# Nanobody design against Brachyspira spore coat polysaccharide biosynthesis protein F

The target, spore coat polysaccharide biosynthesis protein F from Brachyspira (possibly one domain): MKKIVIILASRLGSTRLPQKALKPMANCDSMLELIIKRLRSSKRANDVIVATEEKSYEAFKNIFDKLKCSYFVGSEEDVLNRYRKAAEEFNADIVVRATGDNPLVSVKALDMIIDYHIEKNADLSHYDLLPYGSGVEVINYEALKIADDNSKDAFEHEHITQYHYRNPDKFKIENPEVKEEFAMPELRTTVDTIEDYNNVCKIFEKYNNDIYVDVDTIISDIRNGR

The starting nanobody, numbered sequentially along its chain: QVQLVESGGGLVQAGGSLRLSCAASGATFSTYAMTWFRQAPGKEREFVAAVSKSGKYTTYLPSVKGRFTISRDNAKNTVYLQMSSLKPEDTAVYYCGGLGPSSGRDPLFYAYWGQGTQVTVSS

Folding the sequences together gives this model.
């Protein structure tokens, strides 16, 4: 039986919005808490863990204790190694890569791309056409290990799937277009700036701070002038 | 290995038009979304427009929406940027970026770039 682990990369450093992971959002005391709770609603993943580095761990540890959330503390600069080592510690066969600036990550699309990944027997899969900031990448542990072991490029170690995209003859990479009800690439759901943060907070407020509202509902309302 | 070659730039008066092309080789063009970025001197590379692999979905930088049109011809492995109502602020080197799994707007997620094509808009 394959173990599927969502690994959420989150760190405290942010140039455009200092400490954004700790800013309150909807009914949660922090954006980090919100994202963990959303990801835990996955019907396919066996676990959700946070991969971070030592300085950020000190800032996040009370959140991990409150939520009883598993974590991995690894390299600050070598993000690929951090993901690979986290996957090993939690015995992951399949890793779902999530990032800490995406409070509107689509868990419905996440569950669908896991099913697609397994069906296609892929090494790396992600949906195209999701709102910017609502998607994840699904990666086999063995593909992460191969990249970590063989890449000698600092850029590839900083950006964990670049080795795979640069070596398409070595990996089965699947990039399906998401179905229409989830497709709105012009919608921005990632948080890099205070303007992004305020916009996402307004989205949650529209839905009575339901932290589980998914992008298909949001897209439908936009298309219908609501 | 993916190779991208931009062309079609030049000098044009404000209010004028240009059509940029990006020819791709070395990978299956139809499996990727394609994106135009631009970089003015001393500035960071910024997103301009993206088109999905099917051509059905497009996105634009707000300041160019309505003036620029991105399109693709998968049979010719080419993406286009039709620019109209050009302004001096559109002056930049224009790059196409490929080989990203999404129609993303962050240049850090693109592994391949061409050398770019210069667009200069005079007043």
């Amino acid at each position: 039986m394959k173990k599927i682990v969502i690994i959420l990369a989150s760190r405290l450093g942010s140039t455009r919005l200092p400490q954004k992971a700790l800013k309150p959002m909807a009914n949660c005391d922090s954006m980090l808490e919100l994202i963990i709770k959303r990801l835990r609603s996955s019907k396919r993943a066996n676990d959700v863990i946070v991969a971070t580095e030592e300085k950020s761990y000190e800032a996040f540890k009370n959140i991990f204790d409150k939520l009883k959330c598993s974590y991995f503390v690894g390299s600050e600069e070598d993000v690929l190694n951090r993901y690979r080592k986290a996957a090993e510690e939690f015995n992951a066969d399949i890793v779902v890569r999530a990032t800490g600036d995406n409070p509107l990550v689509s868990v419905k699309a996440l569950d669908m791309i896991i099913d697609y990944h397994i069906e296609k027997n892929a090494d790396l899969s992600h949906y195209d056409l999701l709102p910017y900031g609502s998607g994840v990448e699904v990666i086999n542990y063995e593909a992460l290990k191969i990249a970590d072991d063989n890449s000698k490029d600092a850029f590839e170690h900083e950006h964990i799937t670049q080795y795979h995209y640069r070596n398409p003859d070595k990996f089965k990479i699947e990039n399906p277009e998401v179905k229409e009800e989830f497709a709105m690439p012009e919608l921005r759901t990632t948080v890099d700036t205070i303007e992004d943060y305020n916009n996402v907070c307004k989205i949650f407020e529209k839905y009575n701070n339901d932290i589980y509202v998914d992008v298909d509902t949001i897209i439908s309302d936009i298309r219908n002038g609501r | 290995q993916v190779q991208l070659v931009e062309s079609g730039g030049g000098l044009v008066q404000a209010g004028g038009s240009l059509r940029l092309s990006c020819a791709a080789s070395g990978a299956t063009f139809s499996t990727y979304a394609m994106t135009w970025f631009r970089q003015a001197p001393g500035k960071e590379r910024e997103f301009v427009a993206a088109v999905s692999k099917s051509g059905k979905y497009t996105t634009y930088l707000p300041s160019v929406k309505g003036r620029f049109t991105i399109s693709r011809d998968n049979a010719k492995n080419t993406v286009y940027l039709q620019m109209s109502s050009l302004k001096p602020e559109d002056t930049a080197v224009y790059y196409c970026g490929g080989l990203g799994p999404s129609s993303g707007r962050d240049p850090l997620f693109y592994a391949y770039w061409g050398q770019g094509t210069q667009v200069t808009v005079s007043s």

All structures and binding changes here are computed predictions, not measurements.

## CDR3 near target Y165 and Q162

Trial 1 makes L99F+D106A in the binder's CDR3, where L99 grazes target Y165 and D106 grazes target Y132. Predicted affinity goes down. The variant has no reliable modelled pose, so contacts cannot explain the loss.

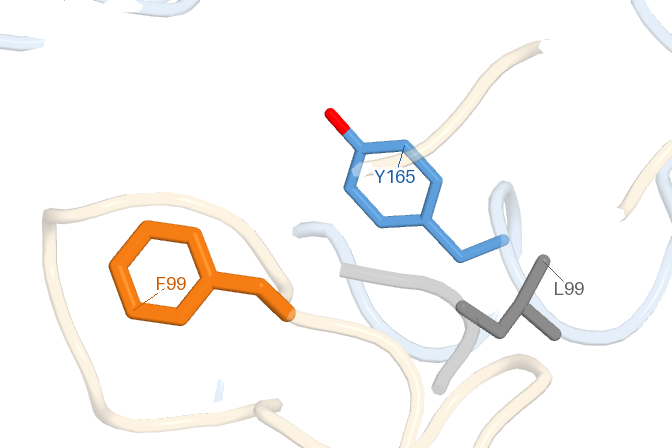
L99F near target Y165, overlaid on the parent pose, with the old side chain gray, the new one orange and target residues blue. In every panel, a dashed line is a polar contact in that particular model; the text follows the consensus of the predictions, so the two can differ.

Trial 2 makes S54V+P101F+F109D+A111Y. In CDR2, S54 hydrogen-bonds to target E177. In CDR3, P101 rests on target Y165, the F109 backbone bonds to target Q162, and A111 meets target R166. With these substitutions, the nanobody is predicted to bind more weakly. Its placement is uncertain, though losing the serine hydroxyl may contribute.

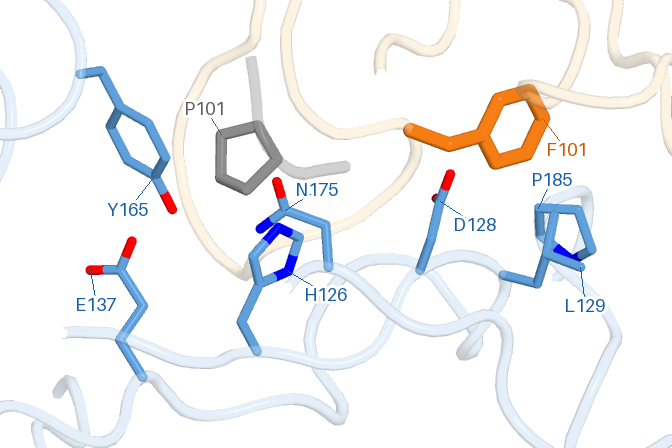
P101F overlaid on the parent pose, near target H126, E137 and Y165.

Trial 3 makes Y110T+A111S, where Y110 brushes target Q162 and A111 lies against target R166. The computed outcome for target engagement is a loss. No dependable structure emerges to show which substitution matters.

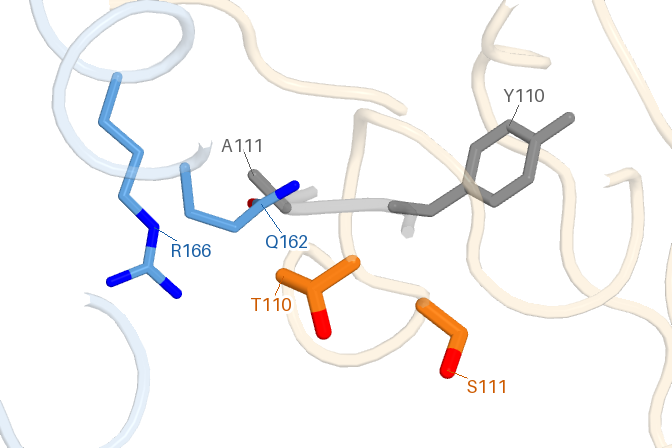
Y110T+A111S overlaid on the parent pose, beside target Q162 and R166.

## The loops facing target D128, N175 and E177

Trial 4 makes K53L+S102T+F109Y+Y110H. K53 in CDR2 bonds to the backbone of target N175 and leans on E177. S102 skims target D128, while F109 and Y110 meet target Q162. Predicted affinity falls, and the new contacts are unresolved. Leucine cannot replace lysine's hydrogen bond, but that need not be the cause.

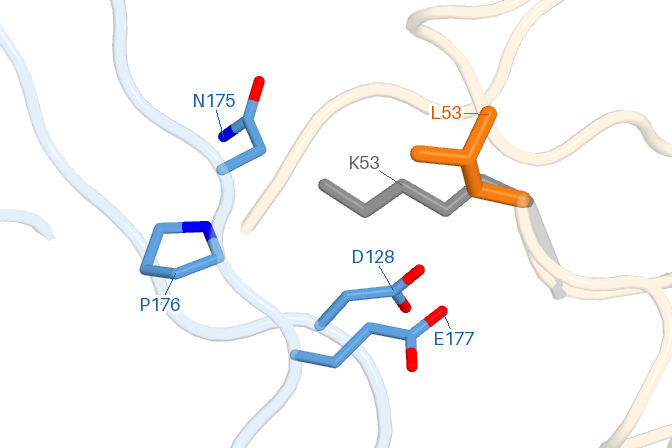
K53L beside target D128, N175, P176 and E177.

Trial 5 makes Y32F+S102P+D106E+L108E. Y32 in CDR1 has no stable partner, S102 and D106 lightly touch target D128 and Y132 respectively, and L108 sits against target H159. The nanobody ends up a stronger predicted binder and becomes the parent sequence.

P102 now nestles against target H126, D128 and N175. E108 meets target F155, and the unchanged F109 settles against target F155, H159 and Q162. F32 and E106 make no lasting contact, and binder T59 leaves target P185. Proline may both stiffen CDR3 and supply a compact packing surface, although the gain belongs to the whole set.

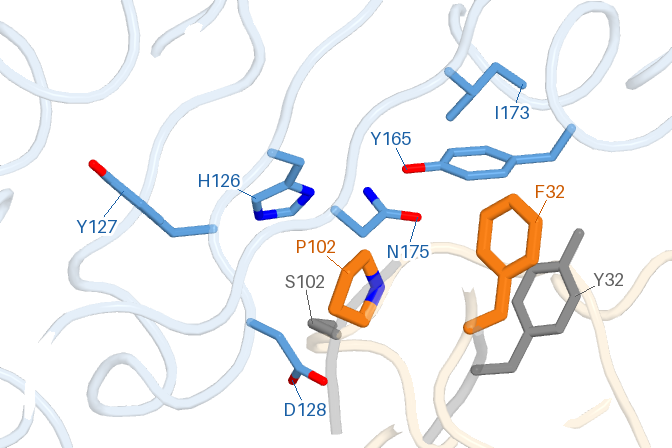
S102P+Y32F with target H126, D128, I173 and N175.

Trial 6 makes K53Y+L99H+A111D+Y112W. K53 bonds to target N175 and E177, L99 grazes target Y165 and P168, A111 grazes target Y165 and R166, and Y112 rests on target P168. The predicted result for engagement is a large loss. The pose is unresolved, but polar or larger groups may fit poorly around target Y165 and P168.

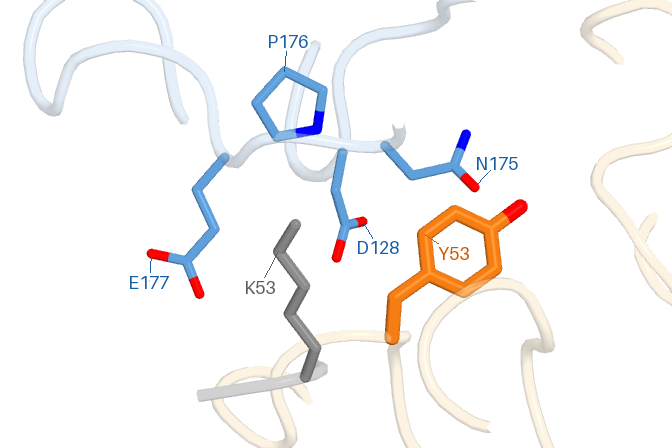
K53Y beside target D128, N175, P176 and E177.

Trial 7 makes F32L+G100D+P102S+F109L. F32 has no steady partner, G100 skims target Y165, P102 lies against target H126, D128 and N175, and F109 covers target F155, H159 and Q162. Predicted affinity drops sharply. No trustworthy pose results, though removing the rings at 102 and 109 plausibly weakens both patches.

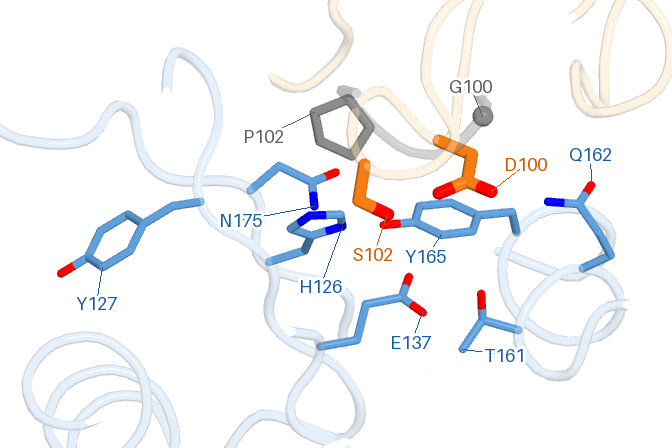
P102S+G100D overlaid on the parent pose, near target H126, E137, Y165 and N175.

## Around target Y165 and the CDR2 contacts

Trial 8 makes G100V+A111W. Both original residues lightly touch target Y165, and A111 also reaches target R166. The variant is expected to be a much weaker binder. Its placement is unclear, but branched valine and bulky tryptophan may need more room than these sites offer.

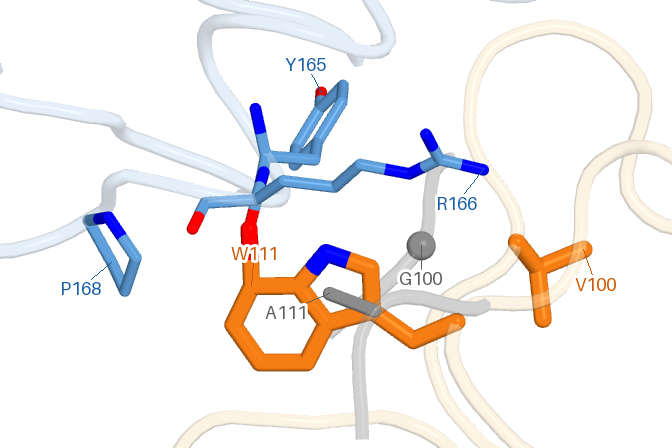
G100V+A111W beside target Y165, R166 and P168.

Trial 9 makes S54G+R105L. S54 bonds to target E177 through both backbone and side chain, and R105 brushes target P185. The modelled effect on engagement is a loss. New contacts cannot be assigned, but glycine, like valine earlier, lacks a hydroxyl to offer the target carboxylate.

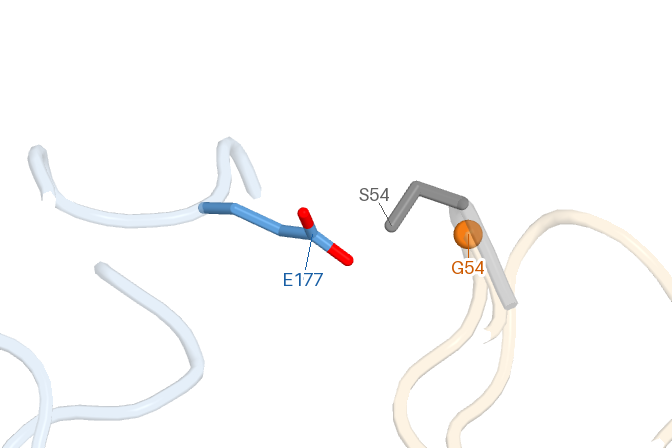
S54G beside target E177.

Trial 10 makes G100A+G104S in CDR3. G100 skims target Y165, and G104 has no stable target contact. Predicted affinity rises greatly, and both substitutions enter the parent sequence.

A100 only grazes target Y165 and N175, and S104 still has no steady partner, so contacts hardly explain the gain. Glycine allows many backbone conformations, and replacing it may favor the loop's bound shape. Either substitution, or both, could be responsible.

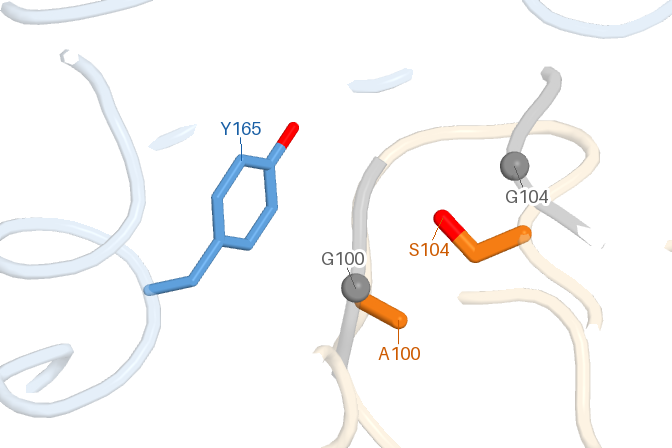
G100A+G104S with target Y165.

Trial 11 makes Y57M+P101H+E108D+F109Y. Y57 in CDR2 rests on target L129 and P185, and P101 on target Q162 and Y165. E108 meets target F155 and has a backbone hydrogen bond to target R166, while F109 covers target F155, H159 and Q162. These swaps leave a far weaker predicted binder. The pose is uncertain, perhaps because several packing surfaces change together.

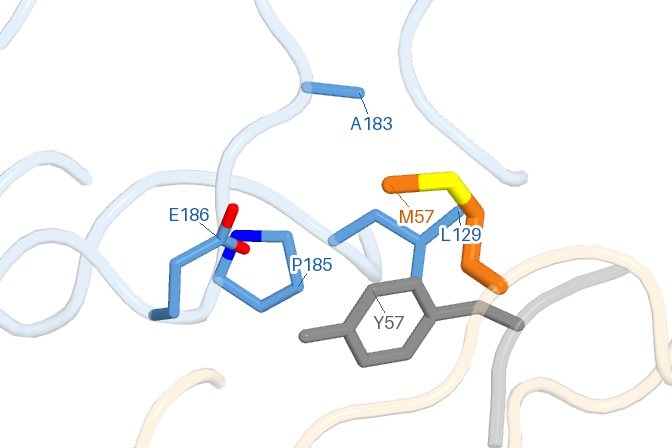
Y57M beside target L129, A183, P185 and E186.

Trial 12 makes A100Y+S103M. A100 lightly touches target Y165 and N175, and S103 brushes target D128 and Y132. The computed outcome is a large loss of engagement, with no reliable pose. Aspartate, valine and tyrosine at 100 all appear in losing variants, suggesting little room beyond a methyl group, though none is tested alone.

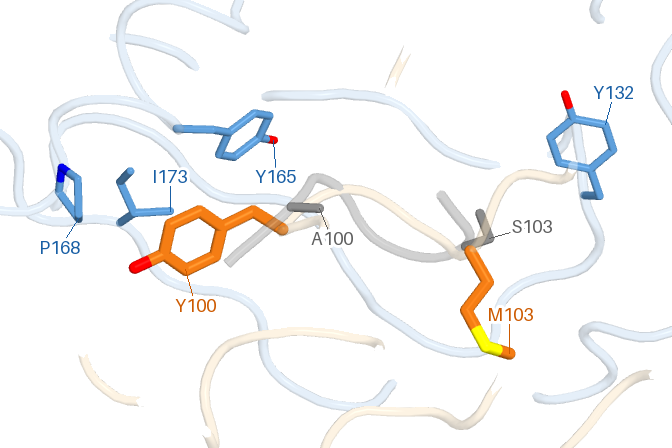
A100Y+S103M with target Y132, Y165, P168 and I173.

## CDR1 and its neighboring loops

Trial 13 makes T31Y+F109M. T31 in CDR1 has no lasting contact, while F109 spans target F155, H159 and Q162. Predicted affinity falls steeply.

Y31 gains a hydrogen bond to the backbone of target I173. M109 keeps target H159 and bonds through its backbone to target Q162, but loses target F155. The K53 backbone bond to target E177 also disappears, as does packing of L99 against target Y165 and P102 against target Y127. The new bonds apparently cannot offset the lost aromatic packing and wider loosening.

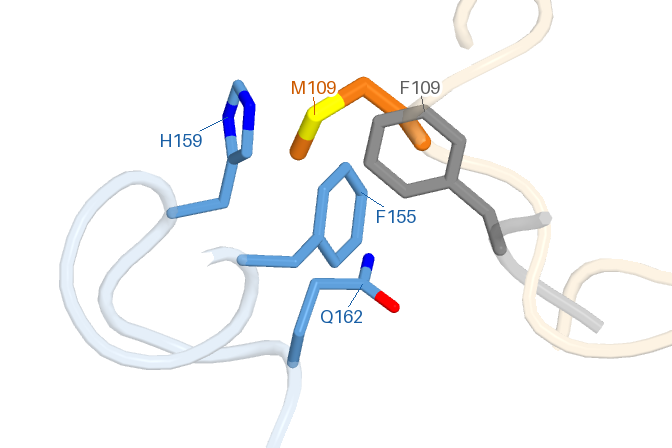
F109M beside target F155, H159 and Q162.

Trial 14 makes T31G+K53F. T31 lacks a steady partner, while K53 bonds to the backbone of target N175 and, through its own backbone, to target E177. The nanobody comes out a stronger predicted binder and becomes the parent sequence.

G31 grazes target N175. F53 keeps the backbone bond to target E177 but gives up the bond to N175, and binder S52 loses its bond to target E177. These contacts do not account for the gain, but they suggest that the lysine side chain is dispensable.

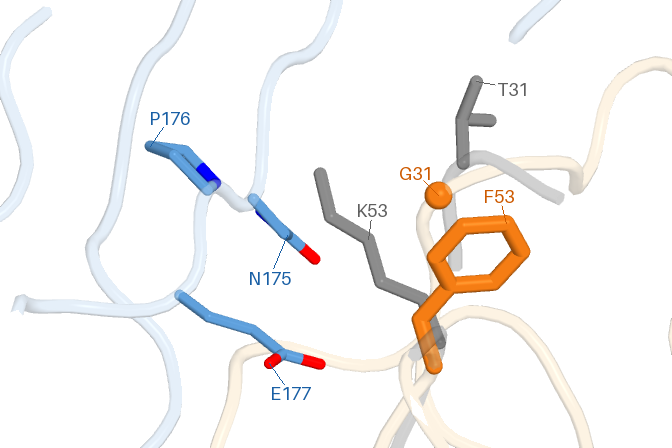
T31G+K53F beside target N175, P176 and E177.

## CDR3 against target H126 and P168

Trial 15 makes G31T+P102S, restoring two starting residues. G31 brushes target N175, and P102 fits against target H126, Y127, D128 and N175. The predicted consequence for engagement is a large loss. T31 still brushes target N175, but S102 retains only target D128. This points toward the missing proline ring, although position 31 may contribute.

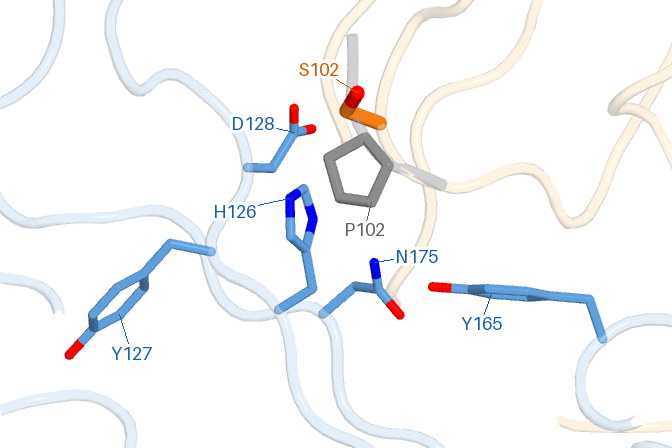
P102S among target H126, Y127, D128, Y165 and N175.

Trial 16 makes P101V+P102Y. P101 rests on target Y165, and P102 on target H126, Y127, D128 and N175. Predicted affinity goes far down. V101 keeps target Y165, but Y102 holds only target H126, and binder F32 loses target I173. Both serine and tyrosine cover less of this patch than proline, so shape and backbone restraint probably matter more than size.

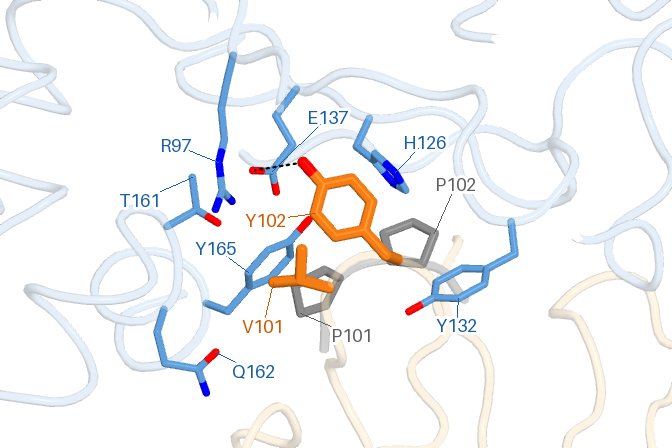
P101V+P102Y near target H126, Y132, Q162 and Y165.

Trial 17 makes L99Y+R105P. L99 lies against target P168, and R105 has no steady partner. The nanobody ends up a much weaker binder in the prediction. Y99 trades target P168 for packing against target Y165 and a hydrogen bond to target N175, while P105 makes no stable contact. The contacts offer no clear explanation, though proline at 105 may distort the loop.

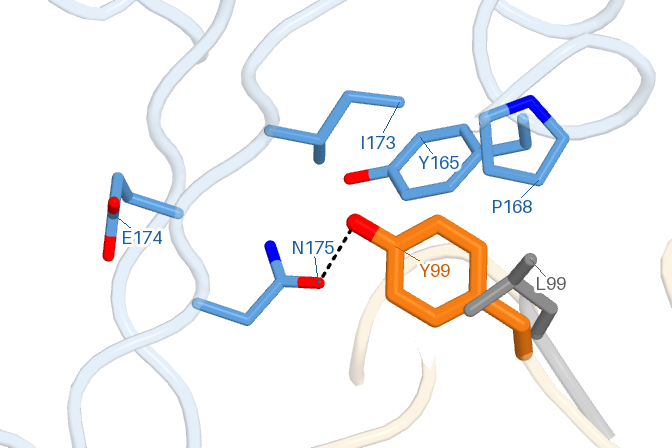
L99Y near target Y165, P168 and N175.

## The interface as a whole

The best design comes from trial 14 and carries T31G+Y32F+K53F+G100A+S102P+G104S+D106E+L108E. It has a confidently modelled interface and is predicted to bind far better than the starting nanobody.

Its sequence: QVQLVESGGGLVQAGGSLRLSCAASGATFSGFAMTWFRQAPGKEREFVAAVSFSGKYTTYLPSVKGRFTISRDNAKNTVYLQMSSLKPEDTAVYYCGGLAPPSSREPEFYAYWGQGTQVTVSS

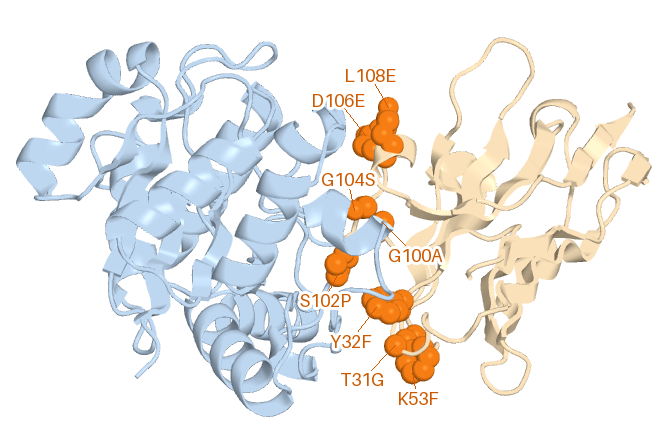
The final complex, with the target pale blue, the binder pale orange and side chains that differ from the start as orange spheres.

Every trial combines substitutions, so preferences at single positions remain inferences. The predictions favor a CDR3 with proline at 102 against target H126, Y127, D128 and N175, and phenylalanine at 109 against target F155, H159 and Q162. Compact residues accompany them: A100 and S104 within the loop, P101 on target Y165 and A111 on target R166. L99 and Y112 offer hydrophobic surface to target P168, and E108 lies against target F155.

In CDR2, the favored arrangement holds target E177 with the backbones of F53 and S54 and the serine hydroxyl, while aromatic Y57 covers target L129, A183 and P185. In CDR1, it pairs glycine at 31 with a phenylalanine at 32 that meets target I173 and N175.

The predictions argue against replacing binder S54, P101, P102 or F109, against side chains larger than alanine at 100 or 111, and against gaining a hydrogen bond at the expense of existing packing.